# Mutating a minibinder against a Lachnospiraceae YfbU family protein

Target, a YfbU family protein or possibly one domain of it: MNLTEKERLFLYNQYEVLRILNSDDEHESKRYENFQKIVVRGYEDLYDWLTDGFNKTVPSEVTQFVFDVLNLYRALMVSYHELSDEEKAQIDENDIKYEGFDGSNEIQYYCFADFLMRDEGLYGEIFDDGRAELDSHAKRVDQYKKMLDAWRNTGKEKHDNLTAEEIRGIIESYKIR

Starting minibinder, 76 residues: MLSETMEFFLAQFENLADQLMDELEKAIKDGDPKETTKVEKLIDFSKANLKWLFEDSDYSDIAEEILEKIFRRFFR

Folding the sequences together gives this model.
């Protein structure tokens, strides 16, 4: 990573604020002081250390999958509401309700979905604002993979005009052996 | 459009903003006006630092939107 002198001063100033905010934590305060030394002295081989305090990057596969699942449930919800009362009677409304990811065993998926919906305010159509977290308490990734494959097979991915038969096919896709 | 370096600066700033807002909430909850004022000044400085980084760049308008988005979720 290459840093200009302006960028080095920007980072120095940020680490000074962080050092002040963490003055009661000698370990964290020292860590920020050392980051300041890295950017002031220009130890370029150590610039990767400035990112050690971050979580590892989440794979694009994970983040894209979460987007796809949230888009799927929005398409299910919008399509369902356009159905006749007779068509709606053929579908259990609970089966088109987004229930989340497993907060214990699918943590990267869970955290990113929570970030998108709660922190970014996206997908309000399928998110219940009254819940502190959306934790399915059961692994959902394999189920959602099957549902996404069924959605893609309709040829209507990125659309919200699914028929009742297409909706049933999607929500039953993971129940077939 | 955003370079790897630019994404790094924004991630660093978001971490700082989160800690600043946590400290502000704590100072308000504890009823400590000196600490509240101190943290508010650190927020103002941190905002100015980010705006300064992006001044005279194509990202100056984006910096304002980012600052509004980051800090708006903590205002009531």
């Amino acid at each position: 990573m290459n840093l200009t002198e302006k960028e080095r001063l920007f980072l120095y100033n940020q680490y000074e604020v962080l050092r002040i905010l963490n003055s009661d934590d000698e370990h964290e305060s020292k860590r920020y002081e050392n980051f300041q030394k890295i950017v002031v002295r220009g130890y370029e081989d150590l610039y990767d250390w400035l990112t050690d305090g971050f979580n590892k990057t989440v794979p694009s596969e994970v983040t894209q999958f979460v987007f796809d699942v949230l888009n799927l449930y929005r398409a299910l919800m919008v399509s369902y509401h356009e159905l006749s009362d007779e068509e709606k009677a053929q579908i259990d409304e609970n089966d088109i309700k987004y229930e989340g990811f497993d907060g214990s065993n699918e943590i990267q998926y869970y955290c990113f979905a929570d970030f998108l919906m709660r922190d970014e305010g996206l997908y309000g159509e399928i998110f219940d604002d009254g819940r502190a977290e959306l934790d399915s308490h059961a692994k959902r990734v394999d189920q959602y993979k099957k549902m996404l494959d069924a959605w893609r097979n309709t040829g209507k991915e990125k659309h919200d005009n699914l028929t009742a038969e297409e909706i049933r096919g999607i929500i039953e896709s993971y129940k077939i052996r | 459009m955003l370079s790897e370096t630019m994404e790094f600066f924004l991630a660093q700033f978001e971490n700082l903003a989160d800690q600043l807002m946590d400290e502000l909430e704590k100072a308000i909850k504890d009823g400590d006006p000196k600490e509240t004022t101190k943290v508010e000044k650190l927020i103002d400085f941190s905002k100015a630092n980010l705006k300064w980084l992006f001044e005279d760049s194509d990202y100056s308008d984006i910096a304002e939107e980012i600052l509004e988005k980051i800090f708006r979720r903590f205002f009531r």

The site was mostly helical. A stretch of the target from Lys6 to Asn22 presented hydrophobic Phe10, Val17, Leu18 and Leu21 around polar Asn13 and Gln14, with target Leu50, Thr51 and Phe54 alongside. The binder met this surface with its first and second helices.

All structures and outcomes here were computed, and none was confirmed by experiment. Each mutant was made from the current lead, initially the starting design, and compared with it. Mutations were always in the binder.

## The hydrophobic face of the first helix

The first mutant combined F13V and L16N. Binder Phe13 had grazed target Gln14, while Leu16 had rested against target Gln14, Val17 and Leu18. The pair was predicted to disfavor complex formation and was dropped. No reliable pose emerged, so contacts could not explain the loss or assign it to either mutation.

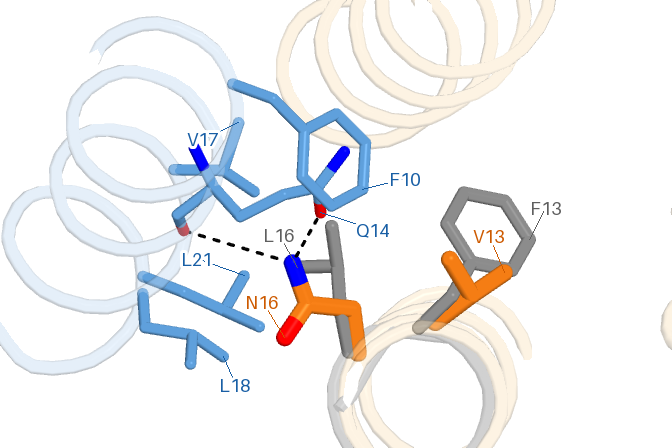
L16N and F13V, with old side chains in gray, new ones in orange, and target Phe10, Gln14, Val17, Leu18 and Leu21 in blue. Here and below, any dashes link polar atoms that lie close in one sampled model; only those that persist from model to model count as bonds in the text.

Next came F8Y with L50A. Binder Phe8 had nestled among target Met1, Leu11, Leu50, Thr51 and Phe54, and the binder's own Leu50, on the second helix, had met target Phe10. In this mutant, modelled binding was weaker than in the current lead. Again the binder could not be placed with confidence. A hydroxyl in a greasy patch or reduced cover for target Phe10 could have been responsible.

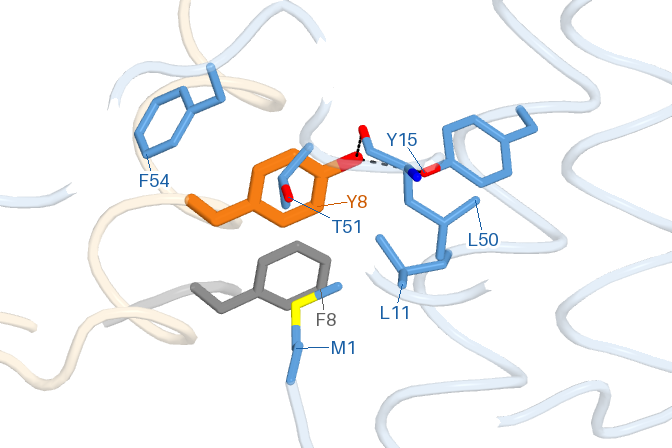
F8Y among target Met1, Leu11, Tyr15, Leu50, Thr51 and Phe54.

A11V enlarged an alanine that had only brushed target Phe54. Per the model, it probably left recognition of the target intact, and it was not kept. The valine found no lasting partner, suggesting a peripheral position.

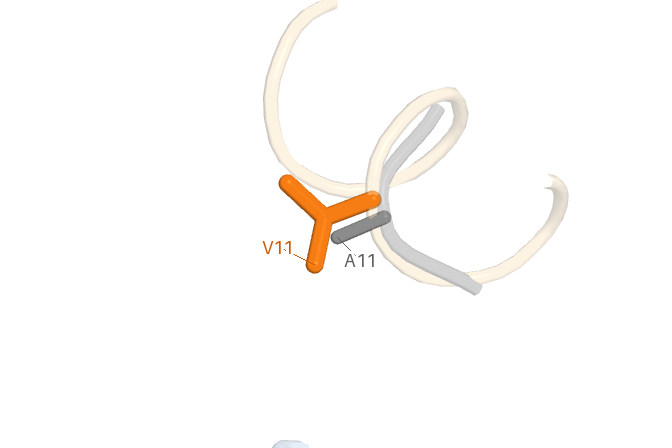
A11V, with no target residue near enough to draw.

T5N and L50M replaced a first-helix threonine that had skimmed target Glu7 and the leucine beside target Phe10. Predicted binding was on par with that of the current lead, which stayed. Binder Asn5 hydrogen-bonded to target Glu7 and the backbone of target Asn2, but hydrogen bonds to target Tyr15 and Tyr32 disappeared elsewhere, perhaps cancelling the gain. Binder Met50 preserved the contact with target Phe10.

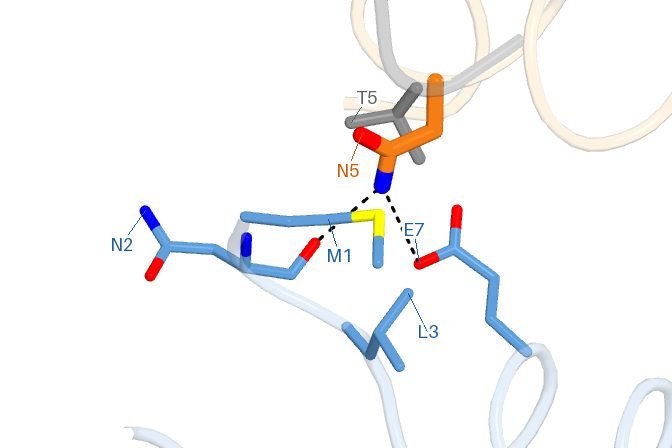
T5N beside target Met1, Asn2, Leu3 and Glu7.

Q12L removed a glutamine that had touched target Phe54 and hydrogen-bonded to target Tyr15 and the backbone of target Leu50. Versus the current lead, this mutant was predicted to be the stronger binder, and it was carried forward. Binder Leu12 kept a backbone hydrogen bond to target Gln14 and lay against both that residue and target Tyr15. Nonpolar packing here was apparently worth more than the glutamine's hydrogen bonds, which come at the cost of shedding water.

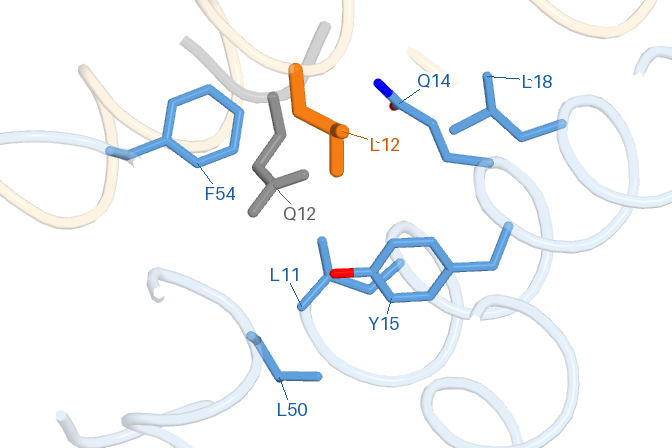
Q12L among target Leu11, Gln14, Tyr15, Leu18, Leu50 and Phe54.

## Along the target helix, from Leu21 to Phe10

M1S and E23R changed the binder's first residue, which had no stable contact, and a first-helix glutamate that had leaned on target Leu21. Together they were predicted to favor complex formation, and this mutant became the current lead. Binder Arg23 kept the packing and added a hydrogen bond to the backbone of target Leu21, while Ser1 remained free. Arginine can donate to a carbonyl where glutamate cannot, a plausible explanation, although neither mutation was tested alone.

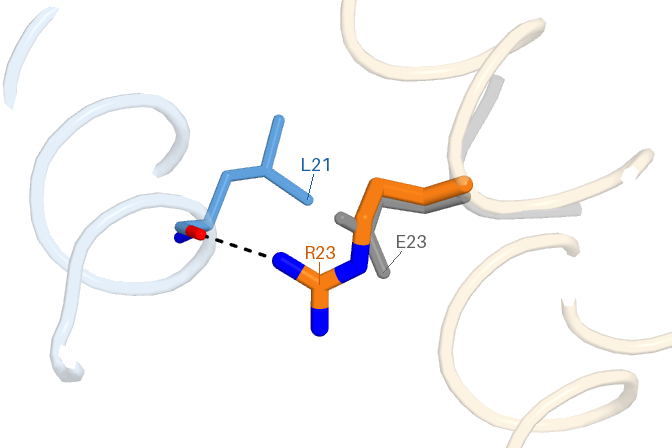
E23R next to target Leu21.

E7M came with N49E. Binder Glu7 had lightly touched target Phe54, and Asn49, on the second helix, had hydrogen-bonded to target Asn13 and the backbone of target Phe10. In this mutant, the computed association was weaker than in the current lead. Binder Met7 settled against target Phe54, but Glu49 lost the backbone bond. The missing amide donor may have outweighed the added packing.

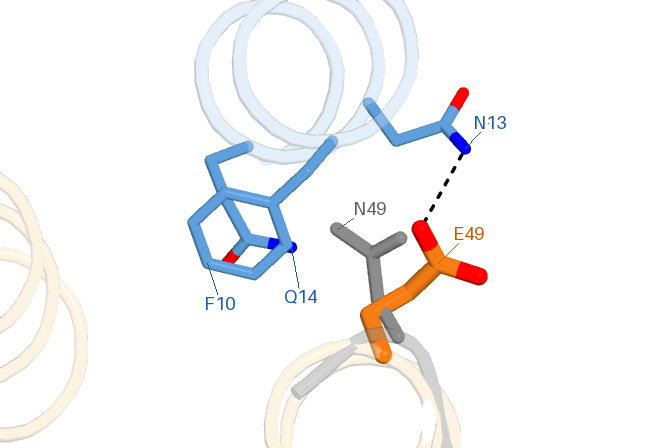
N49E with target Phe10, Asn13 and Gln14.

L20F put a ring where a first-helix leucine had contacted target Leu21. Per the model, it probably impaired recognition of the target. Binder Phe20 reached target Val17 as well as Leu21, but binder Leu12 no longer lay against target Gln14. The extra bulk may have shifted how the helix sat.

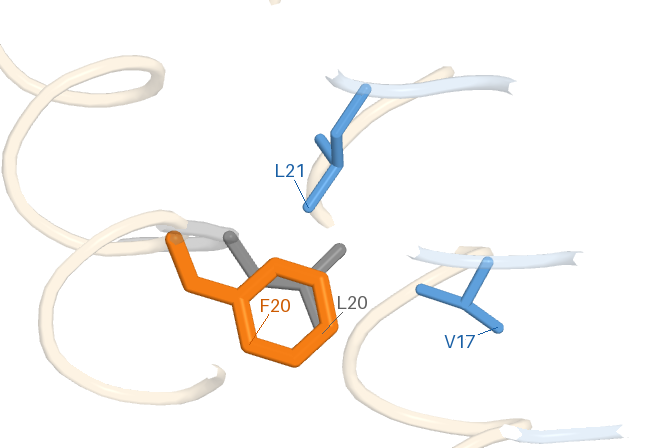
L20F beside target Val17 and Leu21.

F13G and L20I altered side chains that, in the current lead, rested on target Gln14 and Leu21, respectively. The mutant's predicted binding was weaker. Binder Ile20 still met target Leu21, but Gly13 made no lasting contact. Losing the ring, or adding glycine's flexibility to the helix, could have been costly, though the isoleucine's share was unknown.

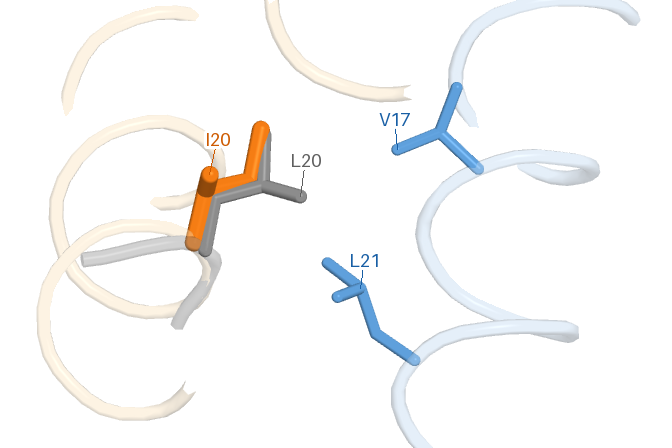
L20I near target Val17 and Leu21, with the old binder overlaid on the new pose.

L42I moved the branch point of a second-helix leucine that had bridged target Val17 and Ile20. Versus the current lead, this mutant was predicted to be a far weaker binder. Binder Ile42 retained only target Val17. Branching nearer the backbone probably spoiled the fit, although the lost contact hardly explained so large a drop.

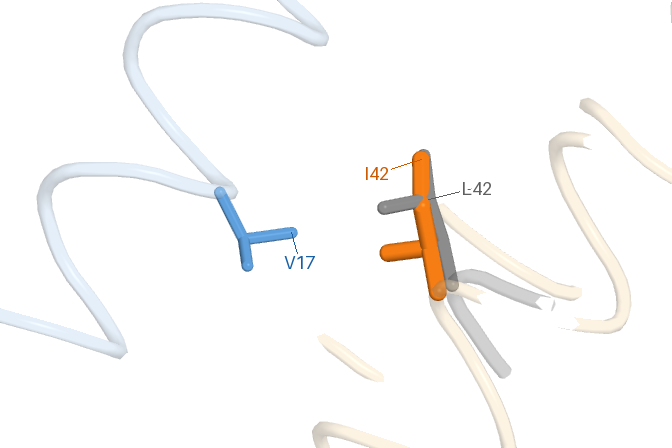
L42I near target Val17, with the old binder superimposed on the new pose.

L50N made the binder's leucine against target Phe10 polar. In the prediction, it likely disfavored complex formation. Binder Asn50 still touched the ring, but neighboring Asn49 lost its hydrogen bond to the target backbone. Since methionine had been tolerated and alanine had appeared in a losing pair, the position seemed to need a sizeable hydrophobic side chain.

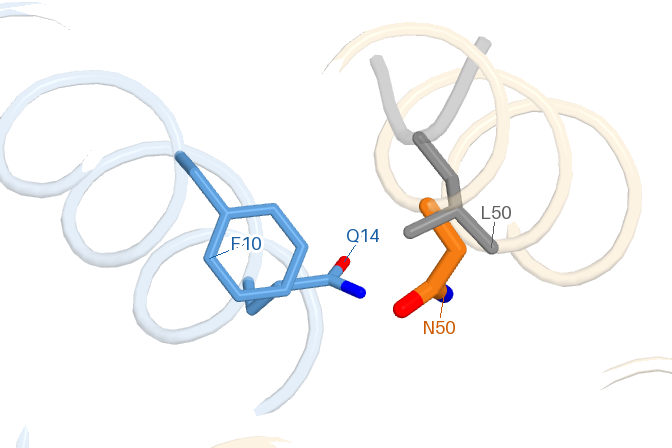
L50N with target Phe10 and Gln14.

## The center around target Gln14, and its flanks

F13Y and L16G added a hydroxyl to the ring beside target Gln14 and removed the side chain lying across target Gln14, Val17 and Leu18. In this mutant, modelled binding was stronger than in the current lead, and both mutations were adopted. Binder Tyr13 met target Phe10, Gly16 made only glancing contacts, and target Val17 gained binder Leu20 as a partner while losing binder Leu42. The freed space may have let the neighbors repack, but neither mutation could be credited separately.

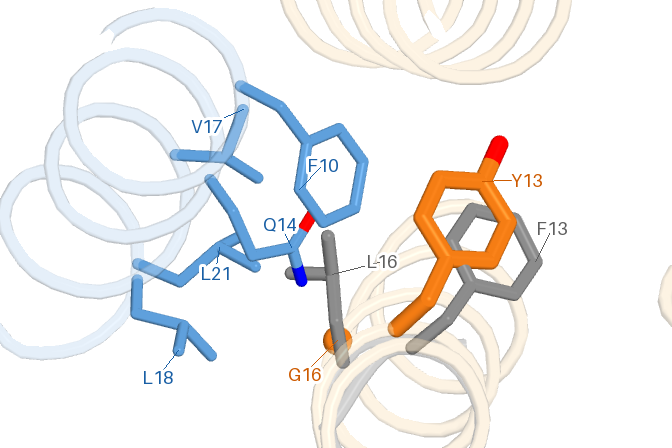
L16G and F13Y with target Phe10, Gln14, Val17, Leu18 and Leu21.

L12M was paired with F45Y. Binder Leu12 had contacted target Gln14, Tyr15 and Leu18, and Phe45, on the second helix, had covered target Asn13 and Val17. Per the model, the pair probably impaired recognition. Binder Tyr45 added a hydrogen bond to target Asn13. Binder Met12 touched target Phe10 and Gln14 but gave up Tyr15, Leu18 and the backbone hydrogen bond, so the more flexible methionine may have been the poorer fit.

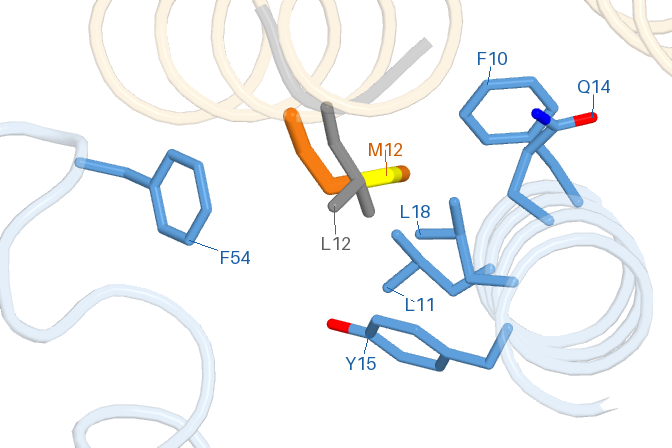
L12M among target Phe10, Leu11, Gln14, Tyr15, Leu18 and Phe54.

F8N and G16L replaced the ring resting on target Leu50, Thr51 and Phe54 and restored leucine where glycine had scarcely reached the target. Computed binding was far weaker than that of the current lead. Binder Leu16 regained its old partners, but Asn8 kept only target Thr51, and binder Leu12 lost its packing. Loss of the aromatic anchor and crowding by the restored leucine were both plausible causes.

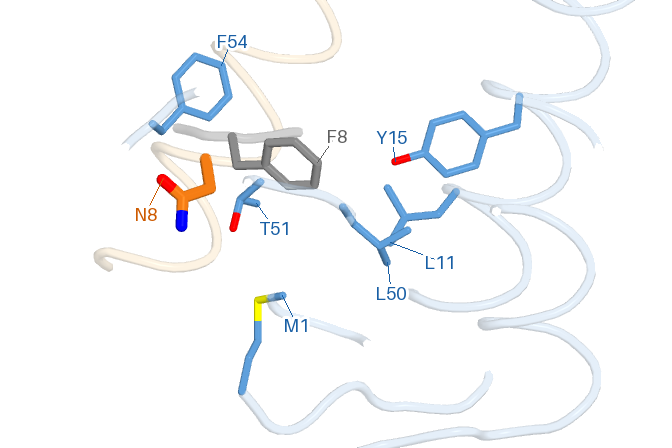
F8N among target Met1, Leu11, Tyr15, Leu50, Thr51 and Phe54.

D56W replaced a loop aspartate that had formed a salt bridge with target Lys6. Versus the current lead, the mutant was predicted to be about as good a binder, and it was not kept. Binder Trp56 merely brushed the lysine, suggesting that the salt bridge had contributed little.

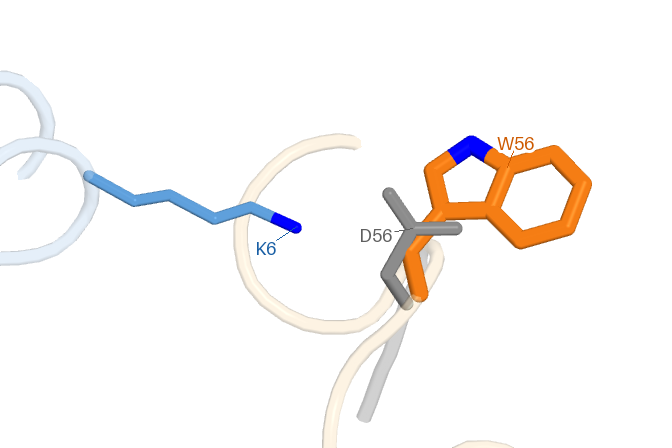
D56W beside target Lys6.

G16P changed the first-helix glycine that had grazed target Gln14, Leu18 and Leu21. It was predicted to disfavor complex formation strongly. Binder Pro16 pressed against target Leu18, which binder Leu12 no longer reached. Proline lacks the backbone hydrogen needed in mid-helix and probably distorted this binding face.

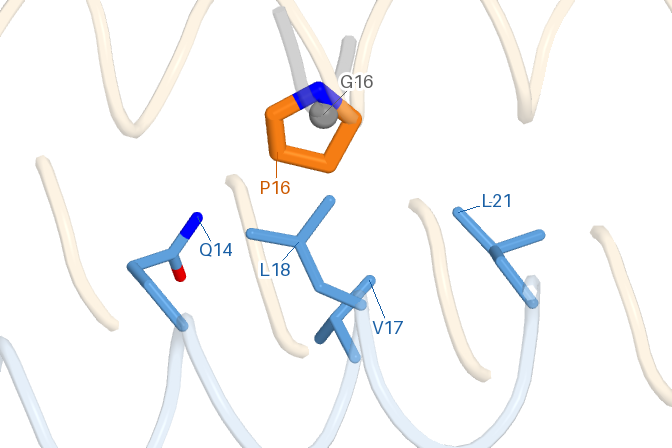
G16P with target Gln14, Val17, Leu18 and Leu21.

## The interface as a whole

The best design carried M1S, Q12L, F13Y, L16G and E23R. It was predicted to bind far better than the starting design, with a confidently modelled interface.

Final sequence: SLSETMEFFLALYENGADQLMDRLEKAIKDGDPKETTKVEKLIDFSKANLKWLFEDSDYSDIAEEILEKIFRRFFR

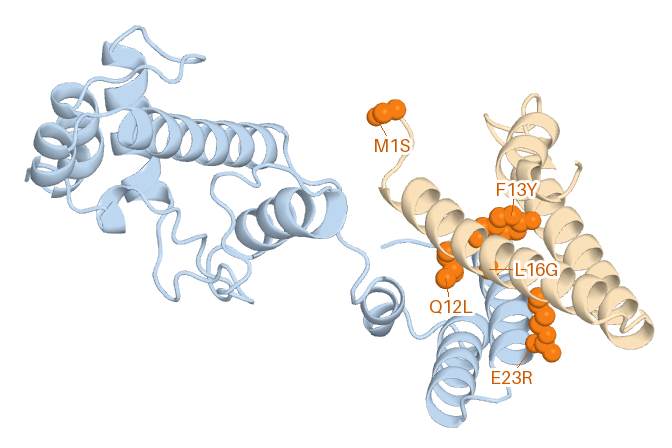
The final complex, with the target in pale blue, the binder in pale orange and side chains that differ from the start as orange spheres.

The predictions favored a largely hydrophobic face spanning two binder helices. On the first, this meant Phe8 against target Leu50, Thr51 and Phe54, the unmutated Phe9 against target Leu3, Phe10 and Leu11, Leu12 against target Gln14, Tyr15 and Leu18, and Leu20 against target Val17 and Leu21. Binder Tyr13 and Gly16 were favored as a pair, and Arg23, introduced with Ser1, bonded to the target backbone.

On the second helix, the predictions favored binder Leu42 against target Ile20, Phe45 over target Asn13 and Val17, an Asn49 amide bonded to the backbone of target Phe10, and leucine or methionine at position 50. Binder Trp52 and Leu53 covered the target from Lys6 to Phe10 but were never varied, while binder positions 5, 11 and 56 tolerated the mutations tried.

The clearest things to avoid in the binder were proline at 16 and isoleucine at 42, followed by phenylalanine at 20 and asparagine at 50. Paired mutations also argued, less directly, against a more polar residue at 8, methionine at 12, loss of the ring at 13 and an acid at 49.